Engineer: The target is the type IV secretion system putative lipoprotein VirB7 from Cellvibrionaceae: MKKLFPIALAVALLAGCSKPSPLHQSMEDMGGAFNAMKDSDSIPAIKEQVALFKAGLNIAKDQPVRPEDQATFDEGIEELNILVVSIEAAVAANNLPVAKELMGKLGDARKKYHDKLGVKKK

The starting nanobody, numbered sequentially, is: QVQLVESGGGLVQPGGSLRLSCVDSRSISSISAMNWYRQAPGKERELVAALLFGDITVYADSVKGRFTISRDNAKNTVYLQMRDLKPEDTAVYYCNLIVLGRSLEYPWGQGTQVTVSS

Co-folded model of the target and the binder:
């Protein structure tokens, strides 16, 4: 019994340690959704991708960050949220040119806050 | 809690004008996006106009050139100026704002009735 438990625990611990944090995973999910929607000319496809981006943003907003980064992180979350819902409104208006303009601003905001927080892109 | 109060609706003749107001009791409209929707009897609620990030505006095709969305930050008010009103514009009009910070909810107000009839 003792020998089986140590082996099983070691395997479980190694598997658990390889998982990305919820913040890291949410940032990857948002990045994927952003890239998919900025390359799309389909309003239905953009609608789907902005919803996925929004879901990731909702997870990210509740994740722990260093105390010195909290104010900048919250500012970034707030600006991204306004941009997401603006894209949703442009999609609801079936206005592809405005949706694309707002996606550009969303990309700019992501870069701005990655730079301010010292997060490496790519 | 966010409270939005729509006003300025009424009964007008075809070709008339109305200005709807949306007052934000929490004074957050200056840093948020604001939308106007309408719902006619038996129809789904539809977007009419939006004031988006960076003061970008969008309008439904049915109201382009006749309706103008604007805001007065000093009064925490967003306006929908409606001109050349038509019977098809008859609906309850709602404003909605994009709630900032960590809340992503969009509270609905009571709406204001616009009736365009002879």
């Amino acid at each position: 019994m003792k020998k089986l438990f140590p082996i099983a625990l070691a395997v479980a611990l190694l598997a658990g340690c390889s998982k990305p944090s919820p913040l890291h995973q949410s940032m990857e999910d948002m990045g994927g959704a952003f890239n998919a929607m900025k390359d799309s000319d389909s309003i239905p496809a953009i609608k789907e991708q902005v919803a996925l981006f929004k879901a990731g943003l909702n997870i990210a907003k509740d994740q722990p960050v260093r105390p010195e980064d909290q104010a900048t992180f919250d500012e970034g979350i707030e600006e991204l949220n306004i941009l997401v819902v603006s894209i949703e409104a442009a999609v609801a208006a079936n206005n592809l040119p405005v949706a694309k303009e707002l996606m550009g601003k969303l990309g700019d905001a992501r870069k701005k806050y990655h730079d301010k927080l010292g997060v490496k892109k790519k | 809690q966010v409270q939005l109060v729509e006003s300025g609706g009424g009964l007008v003749q075809p070709g008339g004008s109305l200005r709807l107001s949306c007052v934000d009791s929490r004074s957050i409209s200056s840093i948020s996006a604001m939308n106007w929707y309408r719902q006619a009897p038996g129809k789904e609620r539809e977007l009419v106009a939006a004031l988006l990030f960076g003061d970008i505006t969008v309008y439904a095709d049915s109201v382009k050139g006749r309706f103008t969305i604007s805001r007065d930050n000093a009064k925490n008010t967003v306006y929908l100026q409606m001109r050349d009103l038509k019977p098809e514009d008859t609906a309850v009009y709602y404003c909605n704002l994009i709630v900032l910070g960590r809340s992503l909810e969009y509270p609905w107000g009571q709406g204001t009735q616009v009736t365009v009839s002879s």

All structures and binding outcomes here are computed predictions, with none measured.

What does N35I/F53M/V58W do?

Analyst: Predicted binding is sharply reduced. In the starting binder, CDR2's Phe53 rests against the target's Glu79, Ile82, Leu83 and Lys105, and Val58 against its Ala93, Asn95 and Val98. Asn35 in CDR1 only grazes target Ala89. The variant has no reliable pose, so the blame can't be assigned, and the starting design remains the baseline.

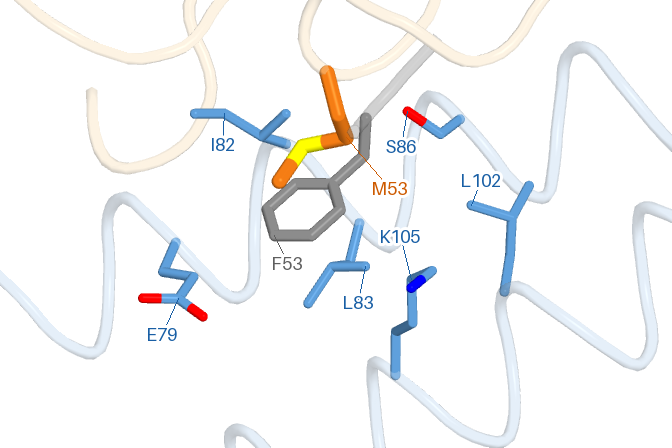
F53M is overlaid on the earlier pose, with the old side chain gray, the new one orange, and target residues including Ile82, Leu83 and Lys105 blue. Here and below, any dashes link polar atoms that lie close in one sampled model; some don't hold up in repeat predictions, and the text doesn't count them.

Engineer: What about I31M/F53K/V58T?

Analyst: It is predicted to be strongly deleterious, again without a trustworthy pose. Ile31 in CDR1 only brushes target Ile82 to begin with. The other mutations put a charge and a hydroxyl where the binder meets largely nonpolar surface, which may be costly.

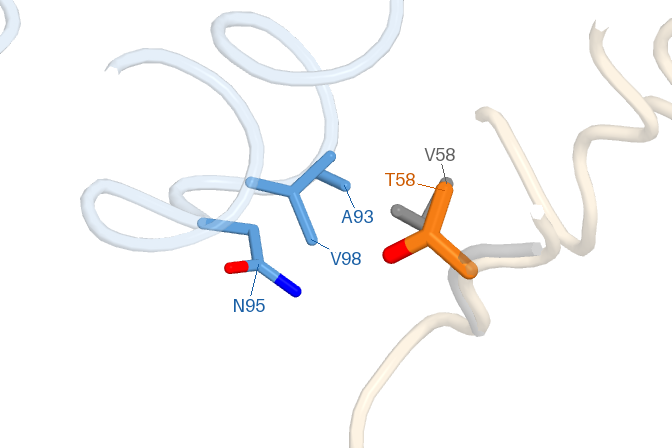
V58T is overlaid on the earlier pose beside target Ala93, Asn95 and Val98.

Engineer: And L104F/Y106Q, in CDR3?

Analyst: Predicted binding is greatly improved, and this becomes the baseline. Neither original residue holds a steady contact, whereas Phe104 settles against target Leu57, Lys61, Ile77 and Asn81. Gln106 only skims target Lys54, Asn81 and Val85. The binder's Ser32 and Leu52 also gain packing with target Ile82 and Ala89, respectively, and its Gly101 gains a backbone hydrogen bond to target Glu78. A broad ring covering a new patch is a plausible cause, though neither mutation is tested alone.

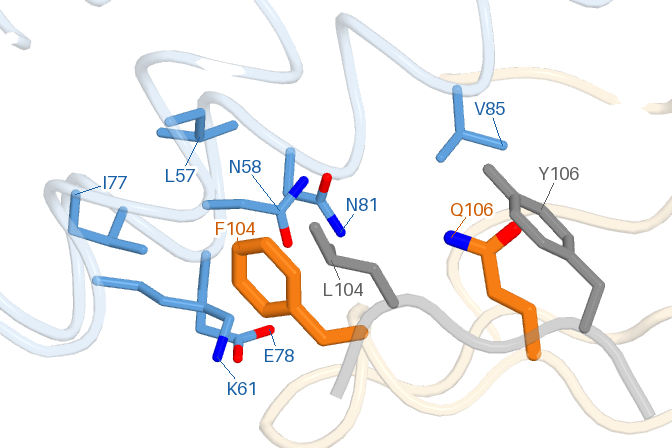
L104F/Y106Q is shown with target Leu57, Lys61, Ile77, Asn81 and Val85.

Engineer: How does S32G/L52R/G101K compare?

Analyst: Predicted binding is heavily reduced. All three binder positions touch the target in the baseline, and the variant can't be placed with confidence. Arginine may be too long and charged for Leu52's spot against target Ser86 and Ala89, but that is conjecture.

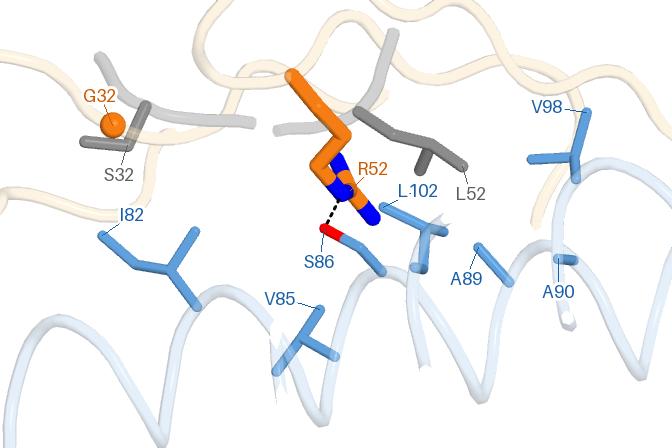
L52R and S32G appear with target Ile82, Ser86 and Ala89.

Engineer: What happens with F53M/G101F/S103Y?

Analyst: This variant is predicted to be very deleterious. Met53 keeps only target Leu83, giving up Ile82, Lys105 and a backbone hydrogen bond to Ser86. In CDR3, the small Ser103 hydrogen-bonds to target Glu78 and Asn81, while the bulky tyrosine finds no lasting partner. Phe101 trades its backbone bond for packing against target Asp74 and Glu78, which apparently doesn't compensate.

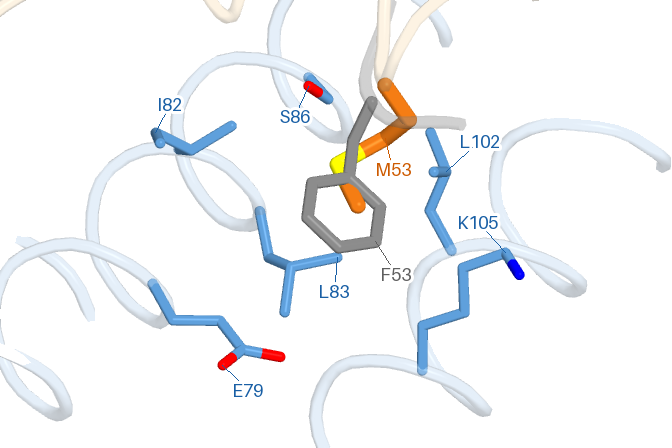
F53M is shown among target Ile82, Leu83, Ser86 and Lys105.

Engineer: And I98M/G101R?

Analyst: Predicted binding is reduced. In CDR3, Ile98 leans on target Val85, and methionine extends that to Asn81 and Ile82. Arg101 preserves the backbone bond to target Glu78. These contacts don't account for the decline.

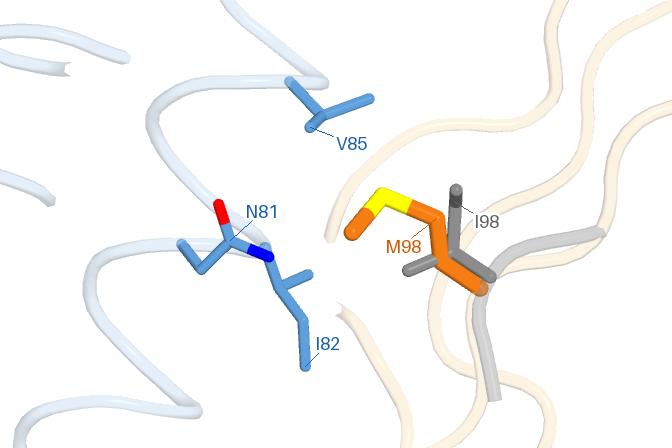
I98M appears beside target Asn81, Ile82 and Val85.

Engineer: What comes of N35D/V58L/F104Y?

Analyst: Predicted binding is greatly reduced. Tyr104 loses the phenylalanine's patch and merely brushes target Glu78 and Asn81, perhaps because a hydroxyl fits poorly near the target's Leu57 and Ile77. However, Leu58 also loses target Val98, Asp35 has no stable contact, and framework Leu47 leaves target Ala92 and Ala93, so the damage may be shared.

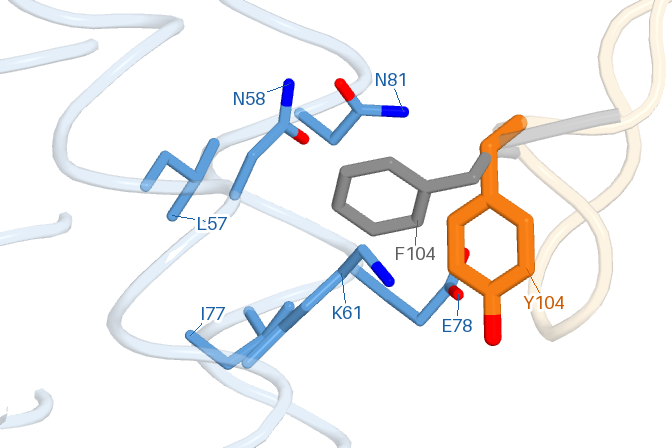
F104Y is shown with target Leu57, Lys61, Ile77, Glu78 and Asn81.

Engineer: How about L52F/F53W/I56V, all in CDR2?

Analyst: Together they are predicted to be highly deleterious. Phe52 exchanges target Ala89 for Leu102, and Trp53 retains only target Ile82. Ile56 lies against target Val98, Glu101 and Leu102, but the shorter valine hardly reaches the first two. All three remain hydrophobic, which suggests that shape matters here too.

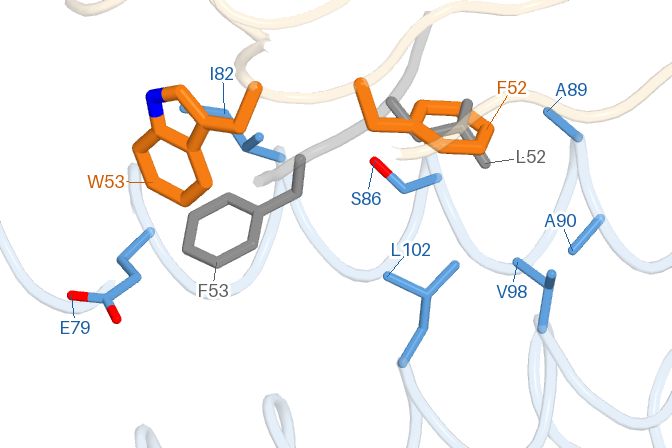
F53W and L52F appear with target Ile82, Ser86, Ala89 and Leu102.

Engineer: What does A50V/V99T/S103Y give?

Analyst: Predicted binding is severely reduced. The pose shifts, and Tyr103 again lacks the serine's hydrogen bonds. The faint contacts of CDR2's Ala50 with target Ala89 and CDR3's Val99 with target Glu78 vanish. Even the unmutated Phe53 loses its backbone bond to target Ser86.

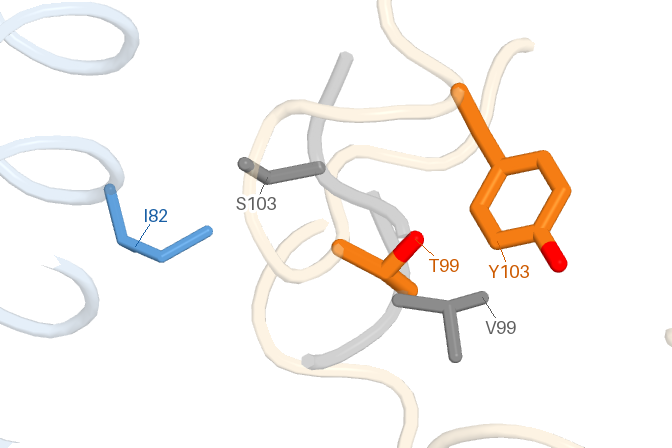
S103Y and V99T are shown with target Ile82, the old binder overlaid on the new pose.

Engineer: And L52Y/V58Y?

Analyst: The pair is predicted to be strongly deleterious. Tyr52 reaches target Leu102 at the expense of Ala89, Tyr58 loses target Val98, and Phe53's backbone bond disappears. Large rings may keep CDR2 from sitting close to this alanine-rich stretch of target helix.

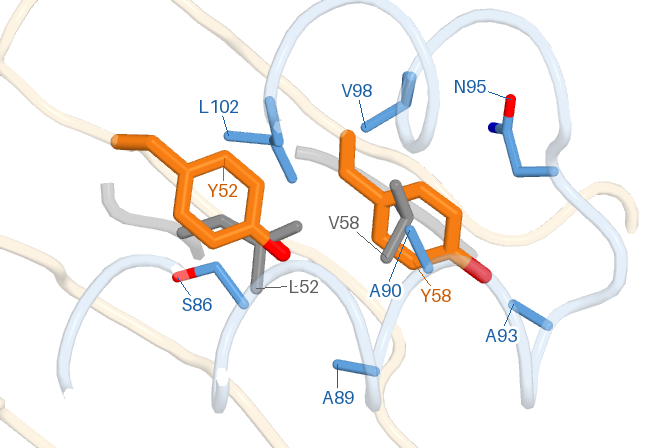
L52Y/V58Y appears with target Ala89, Ala93, Val98 and Leu102.

Engineer: What about L52Y/F104A?

Analyst: Here too, predicted binding is far reduced. Tyr52 keeps the leucine's target partners, Ser86 and Ala89, this time, but Ala104 holds none of the ring's contacts, presumably because a methyl can't reach them. Leu47 packing and Phe53's backbone bond are also lost from the binder, despite some new packing elsewhere.

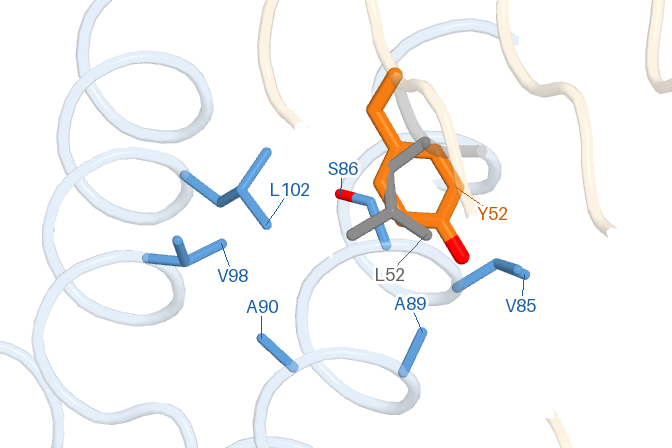
L52Y is shown near target Ser86, Ala89 and Leu102.

Engineer: How does G101A/F104I fare?

Analyst: It is predicted to be deleterious. Ile104 meets target Lys54, Asn81 and Val85, abandoning Leu57, Lys61 and Ile77, so the branched side chain doesn't reproduce the ring's fit. Ala101 and Ser103 lose hydrogen bonds to target Glu78. The binder's Arg102 gains a salt bridge to target Asp74 and a bond to target Lys61's backbone, seemingly too little in return.

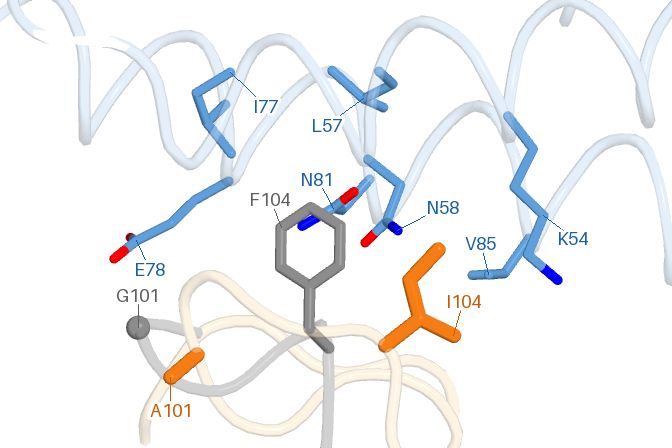
F104I and G101A appear with target Lys54, Leu57, Glu78, Asn81 and Val85.

Engineer: And S30N/V99I/R102V?

Analyst: Predicted binding is steeply reduced. Position 30 in CDR1 has no steady contact either way, Ile99 loses a light touch on target Glu78, and Val102 keeps one. The larger changes are indirect: the binder's Phe53 and Ser103 lose hydrogen bonds to target Ser86 and Glu78, respectively. The mutations may alter how the loops sit.

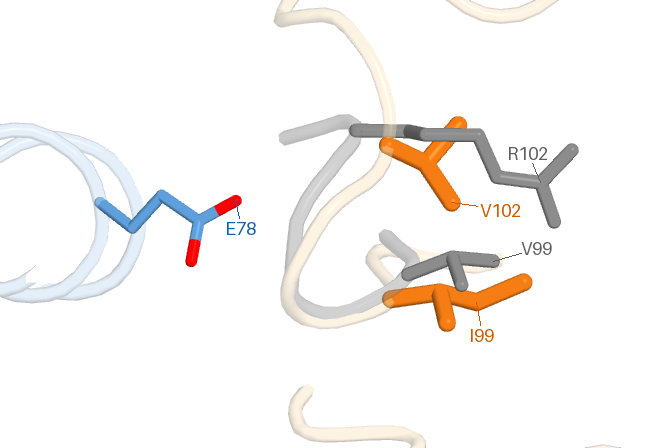
R102V and V99I are shown with target Glu78.

Engineer: What is the effect of G101Y/R102G?

Analyst: Predicted binding is reduced. Tyr101 gives up the backbone bond to target Glu78, and Gly102 loses the arginine's slight contact there. The binder's Leu100 picks up target Glu78 and Asn81 while its Ser103 sheds bonds to them. Glycine at 101 may permit a loop shape that larger residues disfavor.

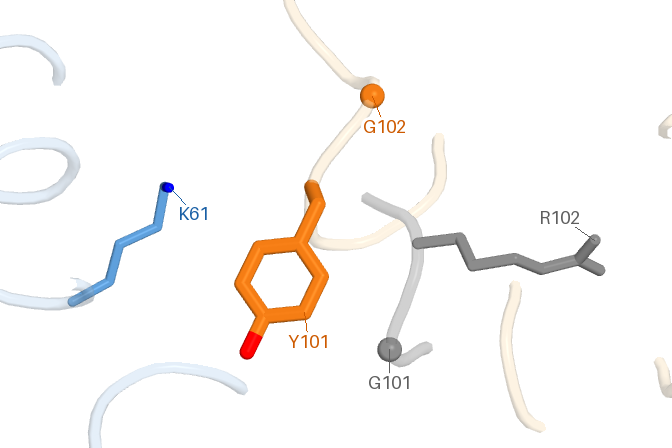
G101Y/R102G is shown with target Lys61, the old binder overlaid on the new pose.

Engineer: What about Y59H/R102I?

Analyst: That combination is predicted to be very deleterious. Before and after, position 59 in CDR2 just grazes target Ala93, and position 102 target Glu78, so their own contacts explain little. Elsewhere in the binder, Phe53 and Ser103 lose backbone bonds and Leu47 slips off target Ala93.

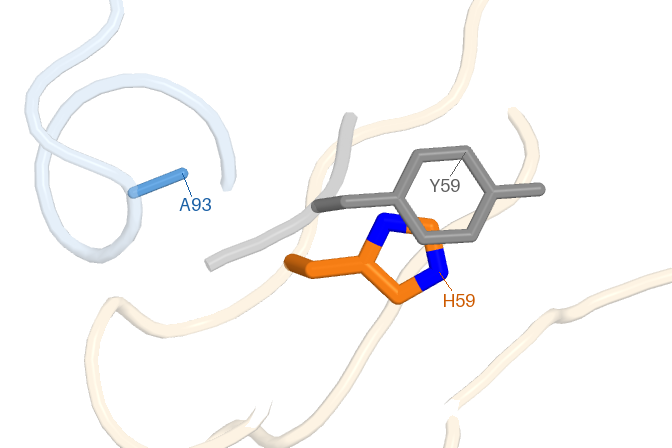
Y59H appears beside target Ala93.

Engineer: And I28T/S32A/F53Y?

Analyst: Predicted binding is improved, and all three mutations join the baseline. Tyr53 keeps the phenylalanine's packing and backbone bond while adding packing and a hydrogen bond with target Glu79. That fits a ring that stays seated and offers its hydroxyl to a carboxylate. In CDR1, Ala32 rests on target Ile82 as serine does, and position 28 stays out of contact. Tyr53 is the most visible change, but its share isn't isolated.

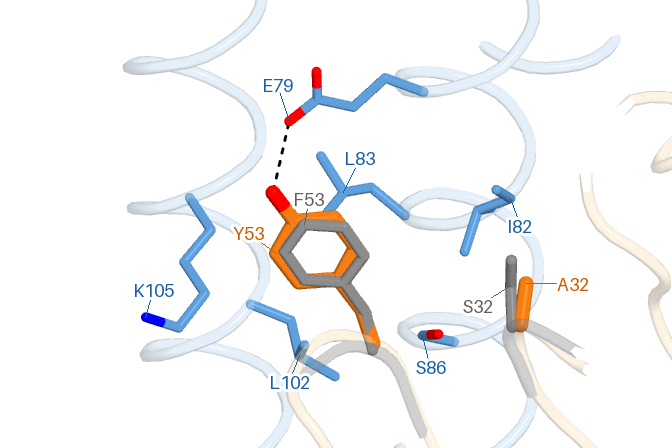
F53Y and S32A are shown with target Glu79, Ile82, Leu83 and Lys105.

Engineer: How does A33V/M34A/R102G compare?

Analyst: It is predicted to be beneficial and becomes the baseline. In CDR1, Val33 extends the alanine's light contact with target Ser86 to Ile82 and Val85, while position 34 has no steady contact in either form. Gly102 loses the arginine's backbone bond to target Glu78. The binder's Leu47 and Gln106 gain packing against target Ala89 and Val85, respectively. Its Ser103 loses bonds to target Glu78 and Asn81, so those appear dispensable here. The contacts don't clearly explain the net gain.

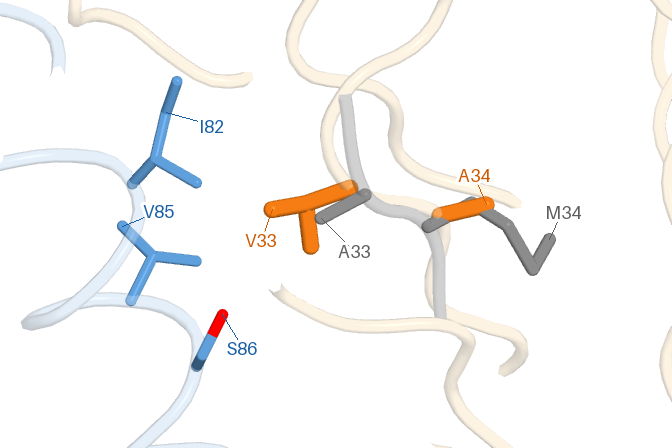
A33V and M34A appear with target Ile82, Val85 and Ser86.

Engineer: What does I98V/Q106E do?

Analyst: Predicted binding is essentially unchanged, so the baseline stays. Both original CDR3 residues press against target Val85. The shorter Val98 only skims it and target Asn81, and the charged Glu106 has no persistent contact. That packing seems to contribute little, unless the two effects offset each other.

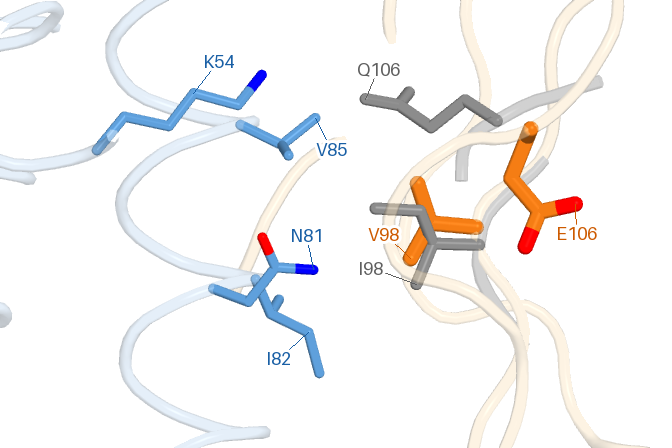
I98V/Q106E is shown with target Lys54, Asn81, Ile82 and Val85.

Engineer: Which design is best overall?

Analyst: The one carrying I28T/S32A/A33V/M34A/F53Y/R102G/L104F/Y106Q. Its interface is confidently modelled, and predicted binding is greatly improved over the start. Its sequence is: QVQLVESGGGLVQPGGSLRLSCVDSRSTSSIAVANWYRQAPGKERELVAALLYGDITVYADSVKGRFTISRDNAKNTVYLQMRDLKPEDTAVYYCNLIVLGGSFEQPWGQGTQVTVSS

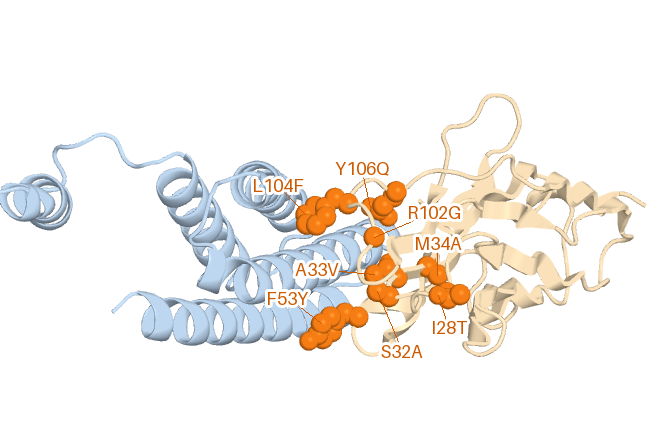
The whole final complex is shown with the target pale blue, the binder pale orange, and side chains that differ from the start as orange spheres.

Engineer: What does this target want from a binder?

Analyst: The predictions favor two aromatic anchors on its helices. One is Phe104, against target Leu57, Lys61, Ile77 and Asn81. The other is Tyr53, covering target Ile82, Leu83, Leu102 and Lys105, with a hydrogen bond to Glu79 and a backbone bond to Ser86.

They also favor medium-sized aliphatic side chains, the binder's Leu47, Leu52, Ile56 and Val58, over the target surface from Ser86 to Leu102. Small residues suit binder positions 32, 101 and 103, with Gly101 bonding through the backbone to target Glu78. Binder positions 98 and 106 look more tolerant.

The predictions argue against replacing Phe104, putting methionine, lysine or tryptophan at 53, enlarging 52, 58, 101 or 103, or placing valine or isoleucine at 102. Every variant combines mutations, so these preferences for single positions remain inferences.